Redesigning a nanobody against Arabidopsis TCHQD

The starting design is a 123-residue nanobody (VHH) with no reliably predicted position on its target, the glutathione S-transferase TCHQD of Arabidopsis thaliana. All structures and binding effects described here come from computation rather than measurement.

Target sequence: MQLYHHPYSIDSQRVRLALEEKGIDYTSYHVNPITGKHMDPSFFRMNPNAKLPVFRNGSHIILDTIEIIEYLERIAEVSSGIEDATFNREVVEWMRKIREWESKLFTLAHIPDNRRLYVSKFLRMVVIARMAESPDLASAYHRKLREAYDTEDKLKDPGALRRSKDHLLRLLDEVETKLEGTTYLAGNEFSMADVMLIPVLARLSLLDLEEEYISSRKNLAEYWALVRRRPSYKKVIGRYFNGWRKYATLVKTWMFVRVRSLLRKY

Starting nanobody: QVQLQESGGGLVQPGGSLRLSCAASGFTFSSYAMSWVRQAPGEGREWVSSISGSGGSTYYADSVKGRFTIARDNVKNTLYLLMDSLKSDDTAVYYCARDYRYSGEYDEYFDYWGQGTQVTVSS

Structure prediction before any mutation:
């Protein structure tokens, strides 16, 4: 089983948390979307939406986070002969509810405009270069270019940003209420609902928003402290949010983008 | 309010073809796996086929493999079952169902069902 991902991608973190919690071995391939590596033709043929993660088991390629988790549940049941009772209707409803919150717009709104626009320009130039190099993929690359411009337009719309924030606040209020009666989101046992939520909380921590969104909610704050103790969290998220790995990743990414821009080698 | 409405059933000769449709409303259709289940007169329900929310994965019962094709149109919010090489054994009421777990044949995970459409294969 192979996973193409990036350690700071929310959906990548969701799939990796699921794999670790189920004890499933996999081969990890890092693909940094800020450097445009996810737009390389060989990867793009496998993943024409250029989204992370990409899960592969033999010839079976799955691109959707929830479908990957559903697949992992199915193969775990087949290999063990034991149905996972914690993968029930409530868990699945939570997973879909949490996915509906659009994290990309929220995240980009918290990045300084000059840095964001610099990276956005770089990535558009990478797409244009790939269109010239691979005419057979030109239509799909053009679609990605349009998506980049549409995202920039949404960032200029205060209503879209407010709706994204209001959606998150409603989601976290529902979570706060649920956690009053349970240890984990869908009951007293850890489930795939928690796997979907934890990377949202980790993103808020990465953006220095814990006090506004997490600490203000007593039950959510206790939950956040609890889930960060899990071995899966430490391996998938914790080791990448602290220390030299975070710094090294930032420096390598920024140097790559700046050097390639200056040399015009996209 | 989740609603599922099947259509396209009817009378067909053995070896014929038929296309069933299931119109879905009241939920985010593309987020949920969907299944076809059939019930012959005097028999229990038999799972026929399932499709993932994106349409990227499909599963079939052995009795219909190679003859039936499940598909979905997430723009029109419609589920399809293309039935080829129909046999008298395929005579049943066909239901579409929302499979909230993408469980395949385990219909305890089908939380919403349509009214059904009759398919009759007879000479």
């Amino acid at each position: 089983m192979q996973l193409y991902h990036h350690p700071y991608s929310i959906d990548s973190q969701r799939v990796r948390l699921a794999l670790e919690e189920k004890g499933i071995d996999y081969t990890s391939y890092h693909v940094n979307p800020i450097t445009g590596k996810h737009m390389d033709p060989s990867f793009f043929r496998m993943n024409p939406n250029a989204k992370l993660p990409v899960f592969r088991n033999g010839s079976h390629i799955i691109l959707d986070t929830i479908e990957i988790i559903e697949y992992l549940e199915r193969i775990a049941e087949v290999s063990s002969g034991i149905e996972d009772a914690t993968f029930n209707r409530e868990v699945v409803e939570w997973m879909r509810k949490i996915r509906e919150w659009e994290s990309k717009l929220f995240t980009l709104a918290h990045i300084p405009d000059n840095r964001r626009l610099y990276v956005s320009k770089f990535l558009r130039m990478v797409v244009i270069a790939r269109m010239a190099e691979s005419p057979d993929l030109a239509s799909a690359y053009h679609r990605k270019l349009r998506e980049a411009y549409d995202t920039e337009d949404k960032l200029k719309d205060p209503g879209a940003l407010r709706r994204s924030k209001d959606h998150l606040l409603r989601l976290l209020d529902e979570v706060e209420t649920k956690l009053e009666g349970t240890t984990y989101l869908a009951g007293n046992e850890f489930s795939m609902a928690d796997v979907m939520l934890i990377p949202v909380l980790a993103r808020l921590s990465l953006l220095d928003l814990e006090e506004e969104y997490i600490s203000s909610r007593k039950n959510l704050a206790e939950y956040w402290a609890l889930v960060r103790r899990r071995p899966s969290y430490k391996k998938v998220i914790g080791r990448y949010f602290n220390g030299w790995r975070k710094y090294a990743t930032l420096v390598k990414t920024w140097m790559f983008v700046r050097v390639r821009s200056l040399l015009r080698k996209y | 309010q989740v609603q599922l409405q099947e259509s396209g059933g009817g009378l067909v000769q053995p070896g014929g073809s038929l296309r069933l449709s299931c119109a879905a409303s009241g939920f985010t259709f593309s987020s949920y796996a969907m299944s076809w289940v059939r019930q012959a007169p005097g028999e229990g329900r038999e799972w026929v086929s399932s499709i993932s929310g994106s349409g990227g994965s499909t599963y079939y019962a052995d009795s219909v493999k190679g003859r039936f094709t499940i598909a979905r149109d997430n723009v029109k919010n419609t589920l399809y079952l293309l039935m080829d090489s129909l046999k008298s054994d395929d005579t049943a009421v066909y239901y579409c169902a929302r499979d909230y777990r993408y469980s395949g044949e385990y219909d305890e995970y089908f939380d919403y069902w349509g009214q059904g459409t009759q398919v009759t294969v007879s000479s």

Numbering runs sequentially along each chain, not by an antibody scheme. Replacements are always in the binder, and each mutant is built on, and compared with, the best design so far.

1. Would Glu105→Ser and Tyr109→Trp, both in CDR3, make the binder better? Prediction: probably not; it looks equally poor. Removing a negative charge and enlarging an aromatic ring leaves the nanobody without a settled position, so the starting design stays.

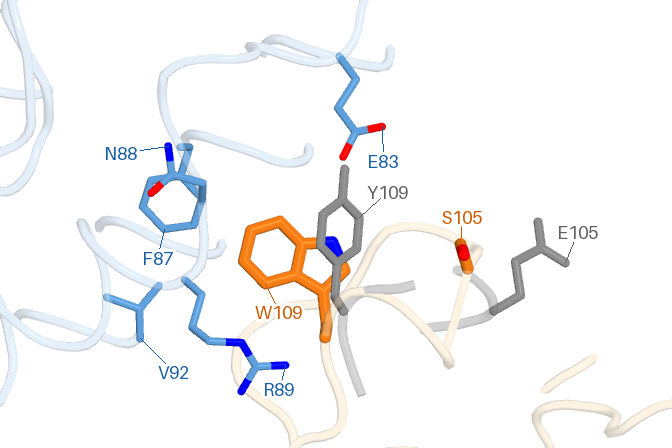
Tyr109→Trp and Glu105→Ser, with old side chains in gray, new ones in orange, and target residues, including Phe87, Arg89 and Val92, in blue. In every panel, a dashed line is a polar contact in that particular model; some don't hold up in repeat predictions, and the text doesn't count them.

2. Suppose Ser54→Arg in CDR2 accompanies Glu105→Ser. Would that be an upgrade for binding? Prediction: no, more of a wash. The loops become more positive, but no dependable interface appears.

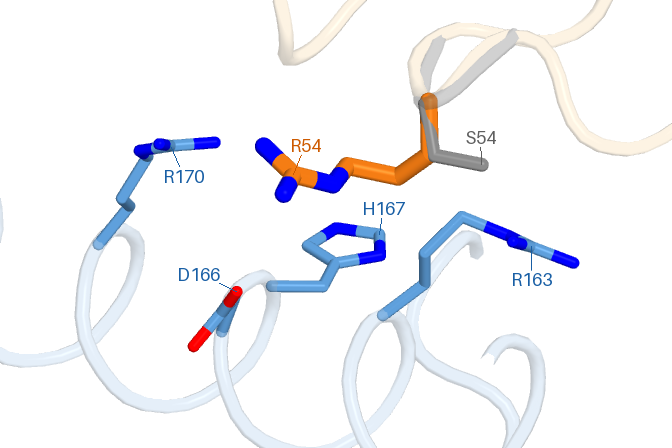
Ser54→Arg with target Arg163, Asp166, His167 and Arg170, the old binder overlaid on the new pose.

3. Does Ser31→Arg in CDR1, together with Glu105→Ser, weaken or strengthen the association? Prediction: it does neither. The same shift in charge, with the arginine on another loop, still leaves the placement uncertain.

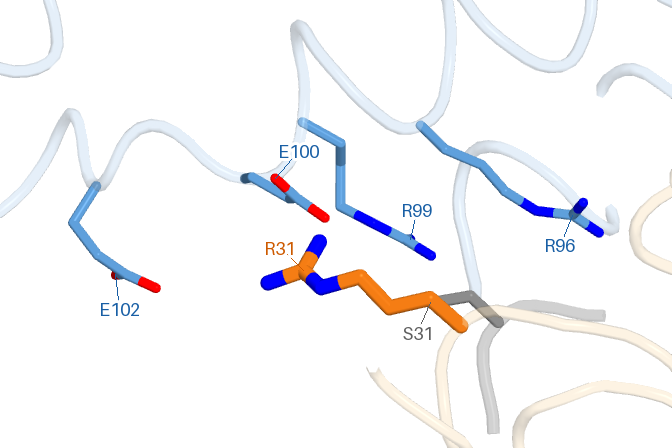
Ser31→Arg with target Arg96, Arg99, Glu100 and Glu102.

4. With Tyr109→Lys and Asp111→Lys in CDR3, does the nanobody bind less or more avidly than the best design so far? Prediction: just as poorly. Two lysines in place of a ring and an acid yield no trustworthy contacts, and the starting design remains.

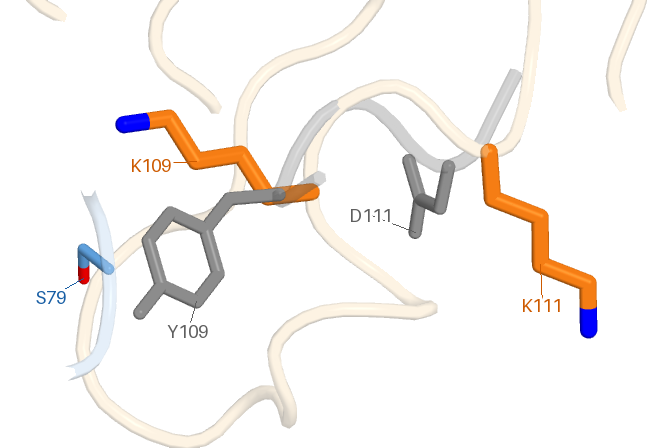
Tyr109→Lys and Asp111→Lys with target Ser79, the old binder overlaid on the new pose.

5. Does binding improve with Gly53→Ser in CDR2 and Glu105→Ser? Prediction: no, it is on a par. Serine offers a hydroxyl where glycine has no side chain, but this pair does not settle the nanobody onto a site.

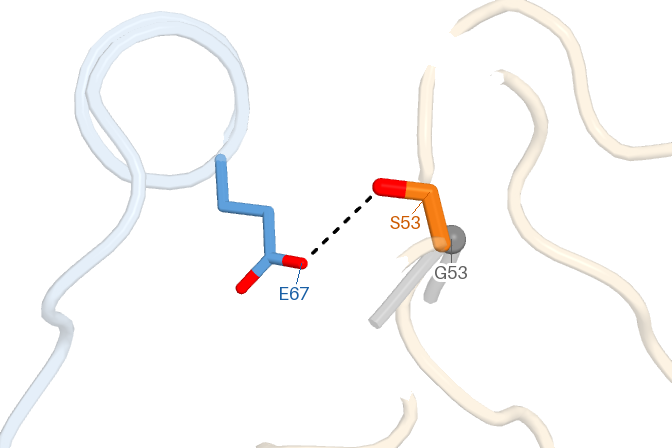
Gly53→Ser with target Glu67.

6. Would Glu105→Ser and Asp107→Arg, both in CDR3, make the binder better? Prediction: probably, yes. The loop loses two acids and gains a base, although its placement is still too uncertain for contacts to explain the gain. Earlier mutants with Ser105 bring no benefit, which hints at a role for Arg107, but that replacement is not tested alone. Both carry forward.

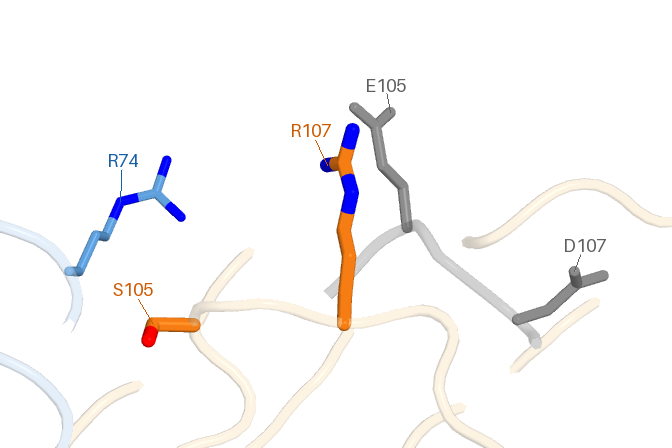
Glu105→Ser and Asp107→Arg with target Arg74, the old binder overlaid on the new pose.

7. Suppose CDR3 takes Ser103→Thr and Arg107→Asp. Would that be an upgrade? Prediction: no, a downgrade. Restoring the acid may undo the preceding gain, but the added methyl group at 103 could also matter, and neither design has a reliable interface to inspect.

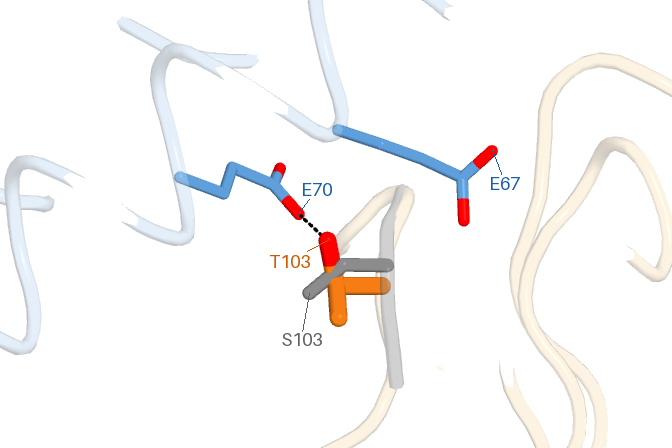
Ser103→Thr with target Glu67 and Glu70.

8. Do Ser57→His in CDR2, with Tyr102→Gly and Tyr106→Gln in CDR3, weaken or strengthen the association? Prediction: they weaken it. Losing two rings may remove packing surface, and glycine may loosen the loop, though there are no dependable contacts to confirm either idea.

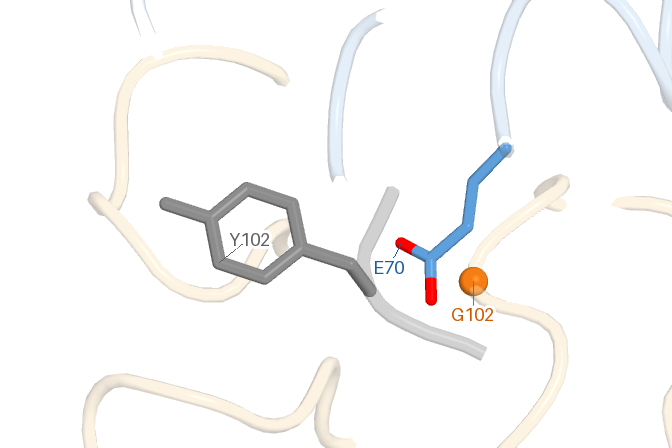
Tyr102→Gly with target Glu70, the old binder overlaid on the new pose.

9. Does the mutant with Ser57→Tyr, Ser105→Glu and Arg107→Lys bind less or more avidly? Prediction: less avidly. Position 107 stays positive, while 105 regains its acid and CDR2 gains a ring. With the placement unresolved, the cause remains open.

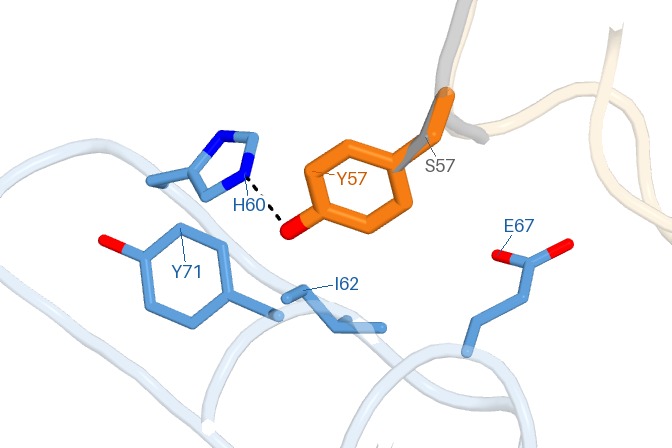
Ser57→Tyr with target His60, Ile62, Glu67 and Tyr71, the old binder overlaid on the new pose.

10. Does binding improve with Gly56→Lys in CDR2, plus Tyr102→Asp and Ser105→Trp? Prediction: no, it declines. Again no firm interface explains the result. Like mutant 8, this one loses Tyr102, suggesting that the ring is useful without isolating its effect.

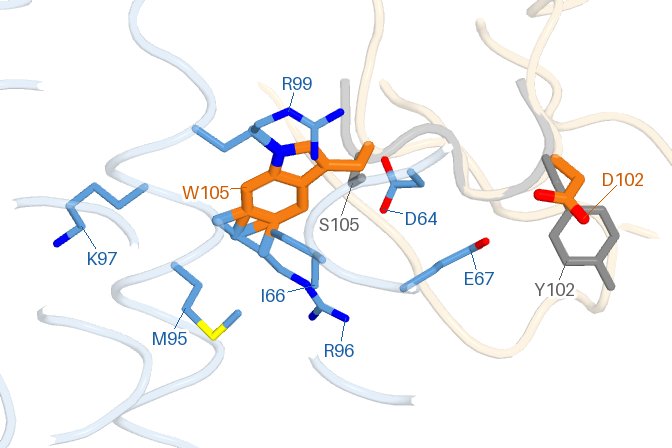
Tyr102→Asp and Ser105→Trp with target Asp64, Ile66, Glu67 and Arg96, the old binder overlaid on the new pose.

11. Would Ser105→Tyr, Arg107→Asp and Glu108→Ser, all in CDR3, make the binder better? Prediction: probably, yes. The nanobody now takes a defined position, with Tyr105 lying against target Arg74, whose flat guanidinium group suits an aromatic neighbor. Asp107 and Ser108 make no lasting target contact. The tyrosine plausibly contributes, though removing Glu108 may also help, and arginine at 107 is evidently dispensable here. All three carry forward.

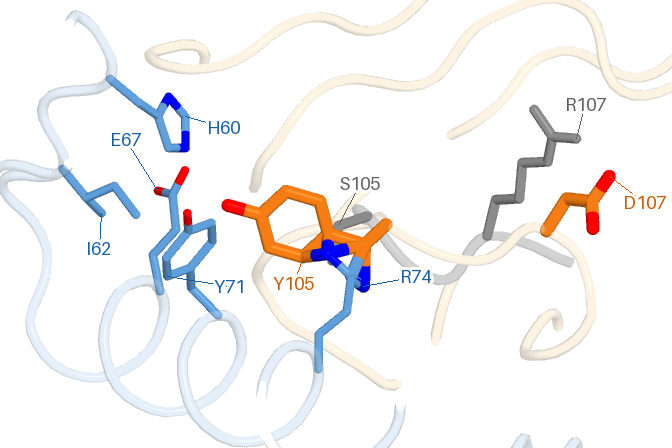
Ser105→Tyr and Arg107→Asp with target residues including Glu67, Tyr71 and Arg74.

12. Suppose Gly53→Ser, Ser103→Thr, Asp107→Lys and Ser108→Pro come together. Would that be an upgrade? Prediction: yes, an upgrade. Where Gly53 has no steady partner, Ser53 makes side-chain and backbone hydrogen bonds to target Glu67. Thr103 preserves serine's packing against target Glu67 and Glu70 and its hydrogen bonds to the latter. Lys107 grazes target Glu83, while Pro108 has no stable contact.

Nearby, binder Ser54 gains a backbone hydrogen bond to target Glu67 as binder Ser57 loses its bond to that acid, and Tyr102 shifts from target Asp64 and Glu67 to Val92 and Arg96. Better engagement of the acid by CDR2 may explain the gain, but mutant 5 suggests that Ser53 needs suitable surroundings. All four carry forward.

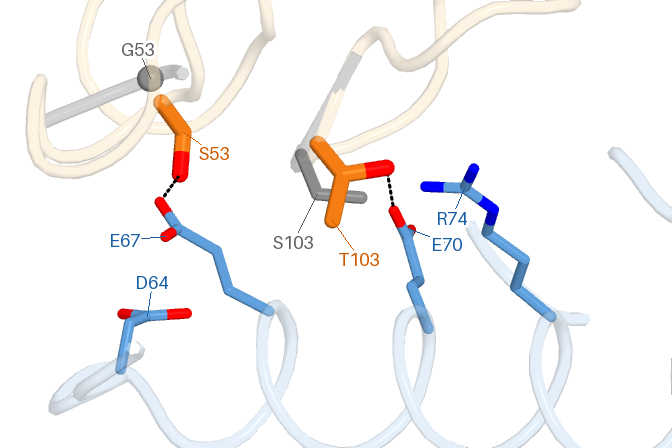
Ser103→Thr and Gly53→Ser with target Asp64, Glu67, Glu70 and Arg74.

13. Do Gly104→Asn and Tyr106→Trp in CDR3 weaken or strengthen the association? Prediction: they weaken it greatly. Beforehand, Tyr106 rests against target Arg74 and Gly104 has no steady contact; afterward, the nanobody loses its defined position. The loop may need glycine's backbone freedom, or may not accommodate the larger ring in this setting. The pair cannot separate these possibilities.

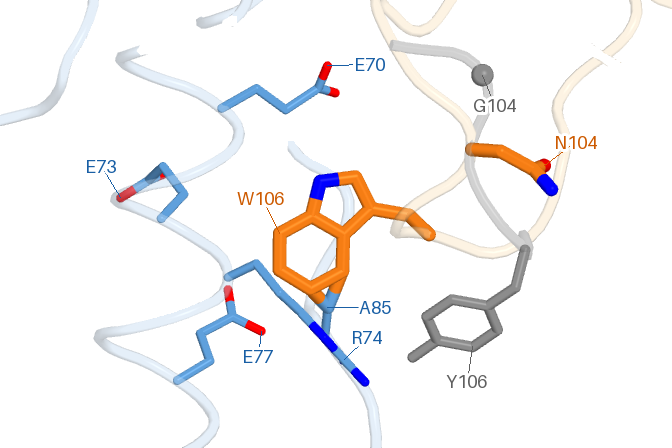
Tyr106→Trp and Gly104→Asn with target Glu70, Arg74 and Glu77, the old binder overlaid on the new pose.

14. Does binding improve with Thr103→Ser and Tyr112→Ser in CDR3? Prediction: no, it declines sharply. Thr103 lies against target Glu67 and Glu70 and hydrogen-bonds to the latter, whereas Tyr112 has no lasting target contact. With both replaced, the placement becomes unreliable. Serine at 103 makes those same contacts in mutant 11, so contacts alone do not explain the loss; threonine's branch or the ring at 112 may support the loop's shape.

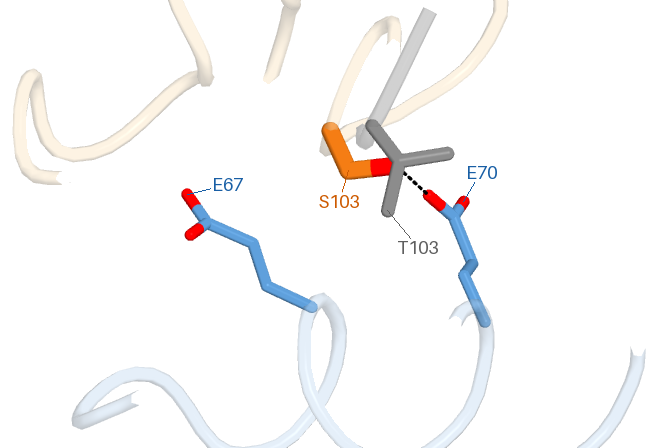
Thr103→Ser with target Glu67 and Glu70.

15. Would Tyr100→Trp, Tyr106→Trp and Tyr109→Asp, all in CDR3, make the binder better? Prediction: probably yes, by a wide margin. Trp100 keeps tyrosine's packing against target Arg89 and Val92 and its backbone hydrogen bond to target Arg96, while exchanging target Phe87 for Asn88. Trp106 covers target Glu70 as well as Arg74. Asp109 brushes target Arg89, where Tyr109 has no steady contact.

Binder Lys107 also gains a salt bridge to target Glu77. Binder Arg98 no longer sits near the like charge of target Arg89, and binder Asp111 loses its packing there. Broader rings and better charge pairing probably share the credit. Since Trp106 is accommodated here, Asn104 becomes the likelier culprit in mutant 13. All three replacements carry forward.

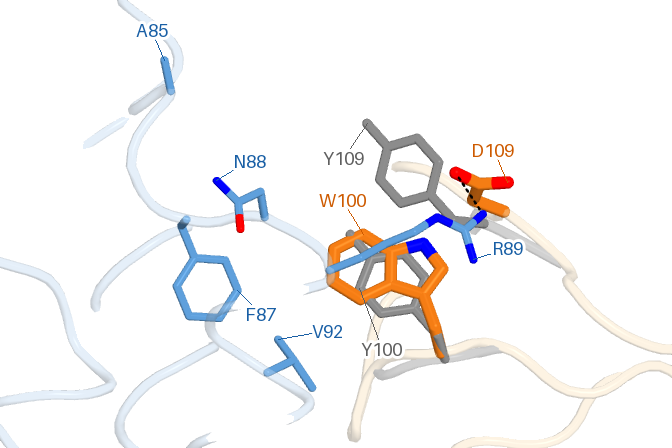
Tyr100→Trp and Tyr109→Asp with target residues including Phe87, Asn88, Arg89 and Val92.

16. Suppose Ser54→Thr and Ser57→Thr in CDR2 join Tyr102→Phe. Would that be an upgrade? Prediction: no, a downgrade. Thr54 keeps serine's hydrogen bonds to target Glu67 and adds packing against target Asp64 and Glu67, while Thr57 newly grazes the latter. Phe102 retains tyrosine's contacts and adds packing against target Glu70 and Arg99, and binder Thr28 gains a hydrogen bond to target Glu100. However, binder Ser53 loses its backbone bond to target Glu67, and binder Arg101 and Trp106 come away from target Glu70. Those losses may outweigh the additions.

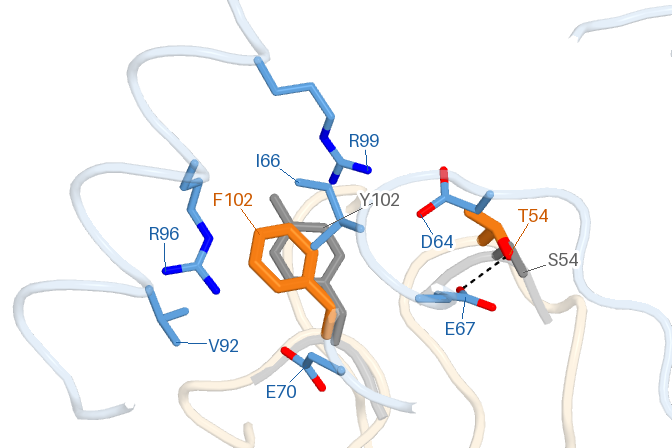
Tyr102→Phe and Ser54→Thr with target residues including Asp64, Glu67, Glu70 and Arg96.

17. Do Trp100→Tyr and Thr103→Tyr weaken or strengthen the association? Prediction: neither, appreciably. Tyr100 gives up target Asn88 but touches and hydrogen-bonds to target Glu93. Tyr103 loses the side-chain bond to target Glu70, keeps the backbone one, and reaches target His60 and Tyr71. Elsewhere, target Arg96 loses hydrogen bonds with binder Ser31 and Tyr32 but gains one with binder Tyr102. Gains and losses appear to cancel, and neither replacement is kept.

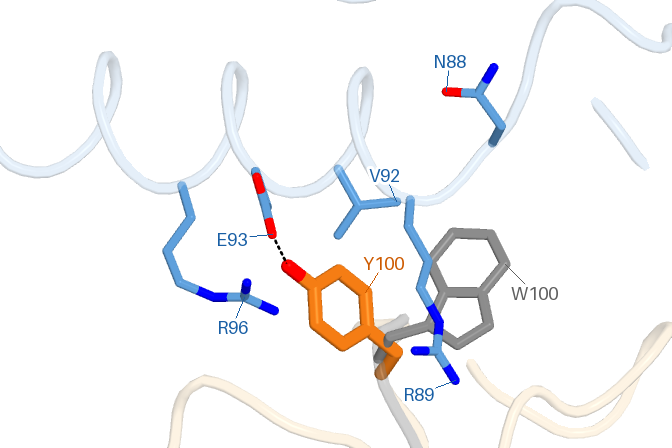
Trp100→Tyr with target Asn88, Arg89, Val92, Glu93 and Arg96.

18. With Thr103→Ser and Tyr112→Ser now applied to mutant 15, does the nanobody bind less or more avidly? Prediction: about equally avidly. Ser103 keeps the backbone bond to target Glu70 but loses the side-chain bond and the packing against target Glu67. Neither residue at 112 makes steady contact. Among other shifts, binder Lys107 loses its bridge to target Glu77. The same pair is very damaging in mutant 14, so the replacements acquired since then seem to make the interface more tolerant. The pair is not kept.

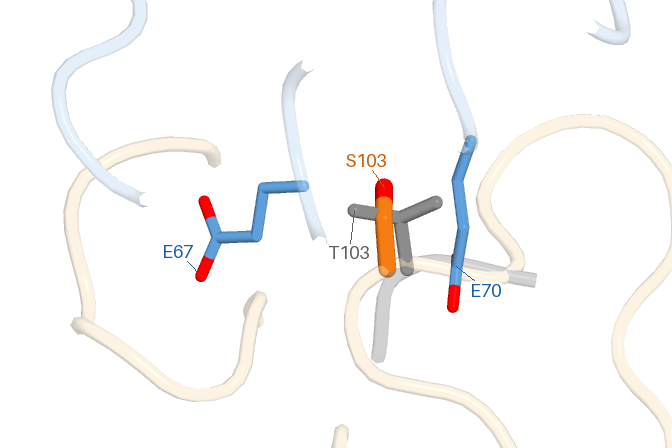
Thr103→Ser with target Glu67 and Glu70.

19. Does Ser57→His alone improve binding over the best design so far? Prediction: no, it is on a par. Unlike serine, which has no steady partner, His57 rests against target His60 and Ile62 and hydrogen-bonds to the backbone of target Ile61. These contacts may only repay the cost of stripping water from a polar ring. Ser57 stays.

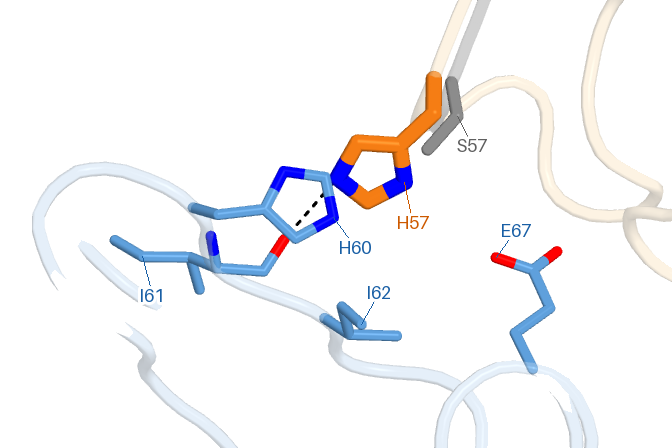
Ser57→His with target His60, Ile61, Ile62 and Glu67.

The best design overall is mutant 15, which has a confidently modelled interface and is predicted to be far better than the start. It carries Gly53→Ser, Tyr100→Trp, Ser103→Thr, Glu105→Tyr, Tyr106→Trp, Asp107→Lys, Glu108→Pro and Tyr109→Asp.

Final nanobody: QVQLQESGGGLVQPGGSLRLSCAASGFTFSSYAMSWVRQAPGEGREWVSSISSSGGSTYYADSVKGRFTIARDNVKNTLYLLMDSLKSDDTAVYYCARDWRYTGYWKPDFDYWGQGTQVTVSS

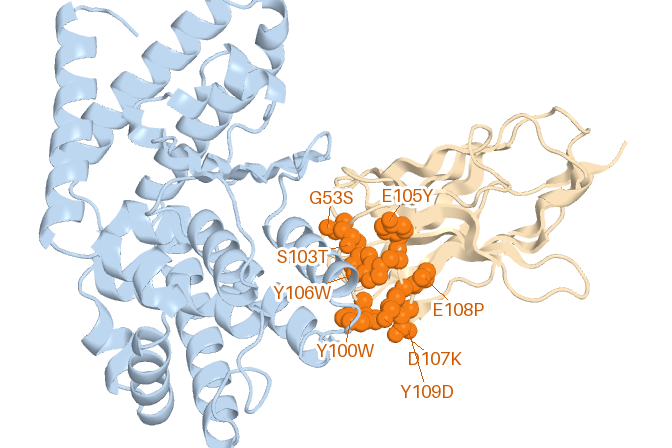
The final complex, with the target pale blue, the binder pale orange and side chains that differ from the start as orange spheres.

On this largely helical, highly charged site, the predictions favor small hydroxyl side chains facing glutamates and aromatic rings facing arginines. Binder Ser52, Ser53 and Ser54 hydrogen-bond to target Glu67, while Thr103 and the backbone of Tyr102 hold target Glu70. Position 103 can also take serine or tyrosine in the final setting, each keeping the backbone bond.

Among the binder's rings, Trp100 covers target Asn88, Arg89 and Val92, though tyrosine also appears workable there. Tyr102 lies against target Ile66, Val92 and Arg96, with binder Ser31 and Tyr32 also engaging that arginine. Tyr105 hydrogen-bonds to target Arg74, and Trp106 spans target Arg74 and Glu70, which binder Arg101 also touches. A positive side chain, Lys107, pairs with target Glu77 and Glu83.

The predictions favor keeping binder Gly104 and Tyr102, and caution against removing the ring at 106 or branching the serines at 54 and 57, although each warning rests on combined replacements. They also favor preserving the network around target Glu67 and Glu70 over simply adding contacts at its edge.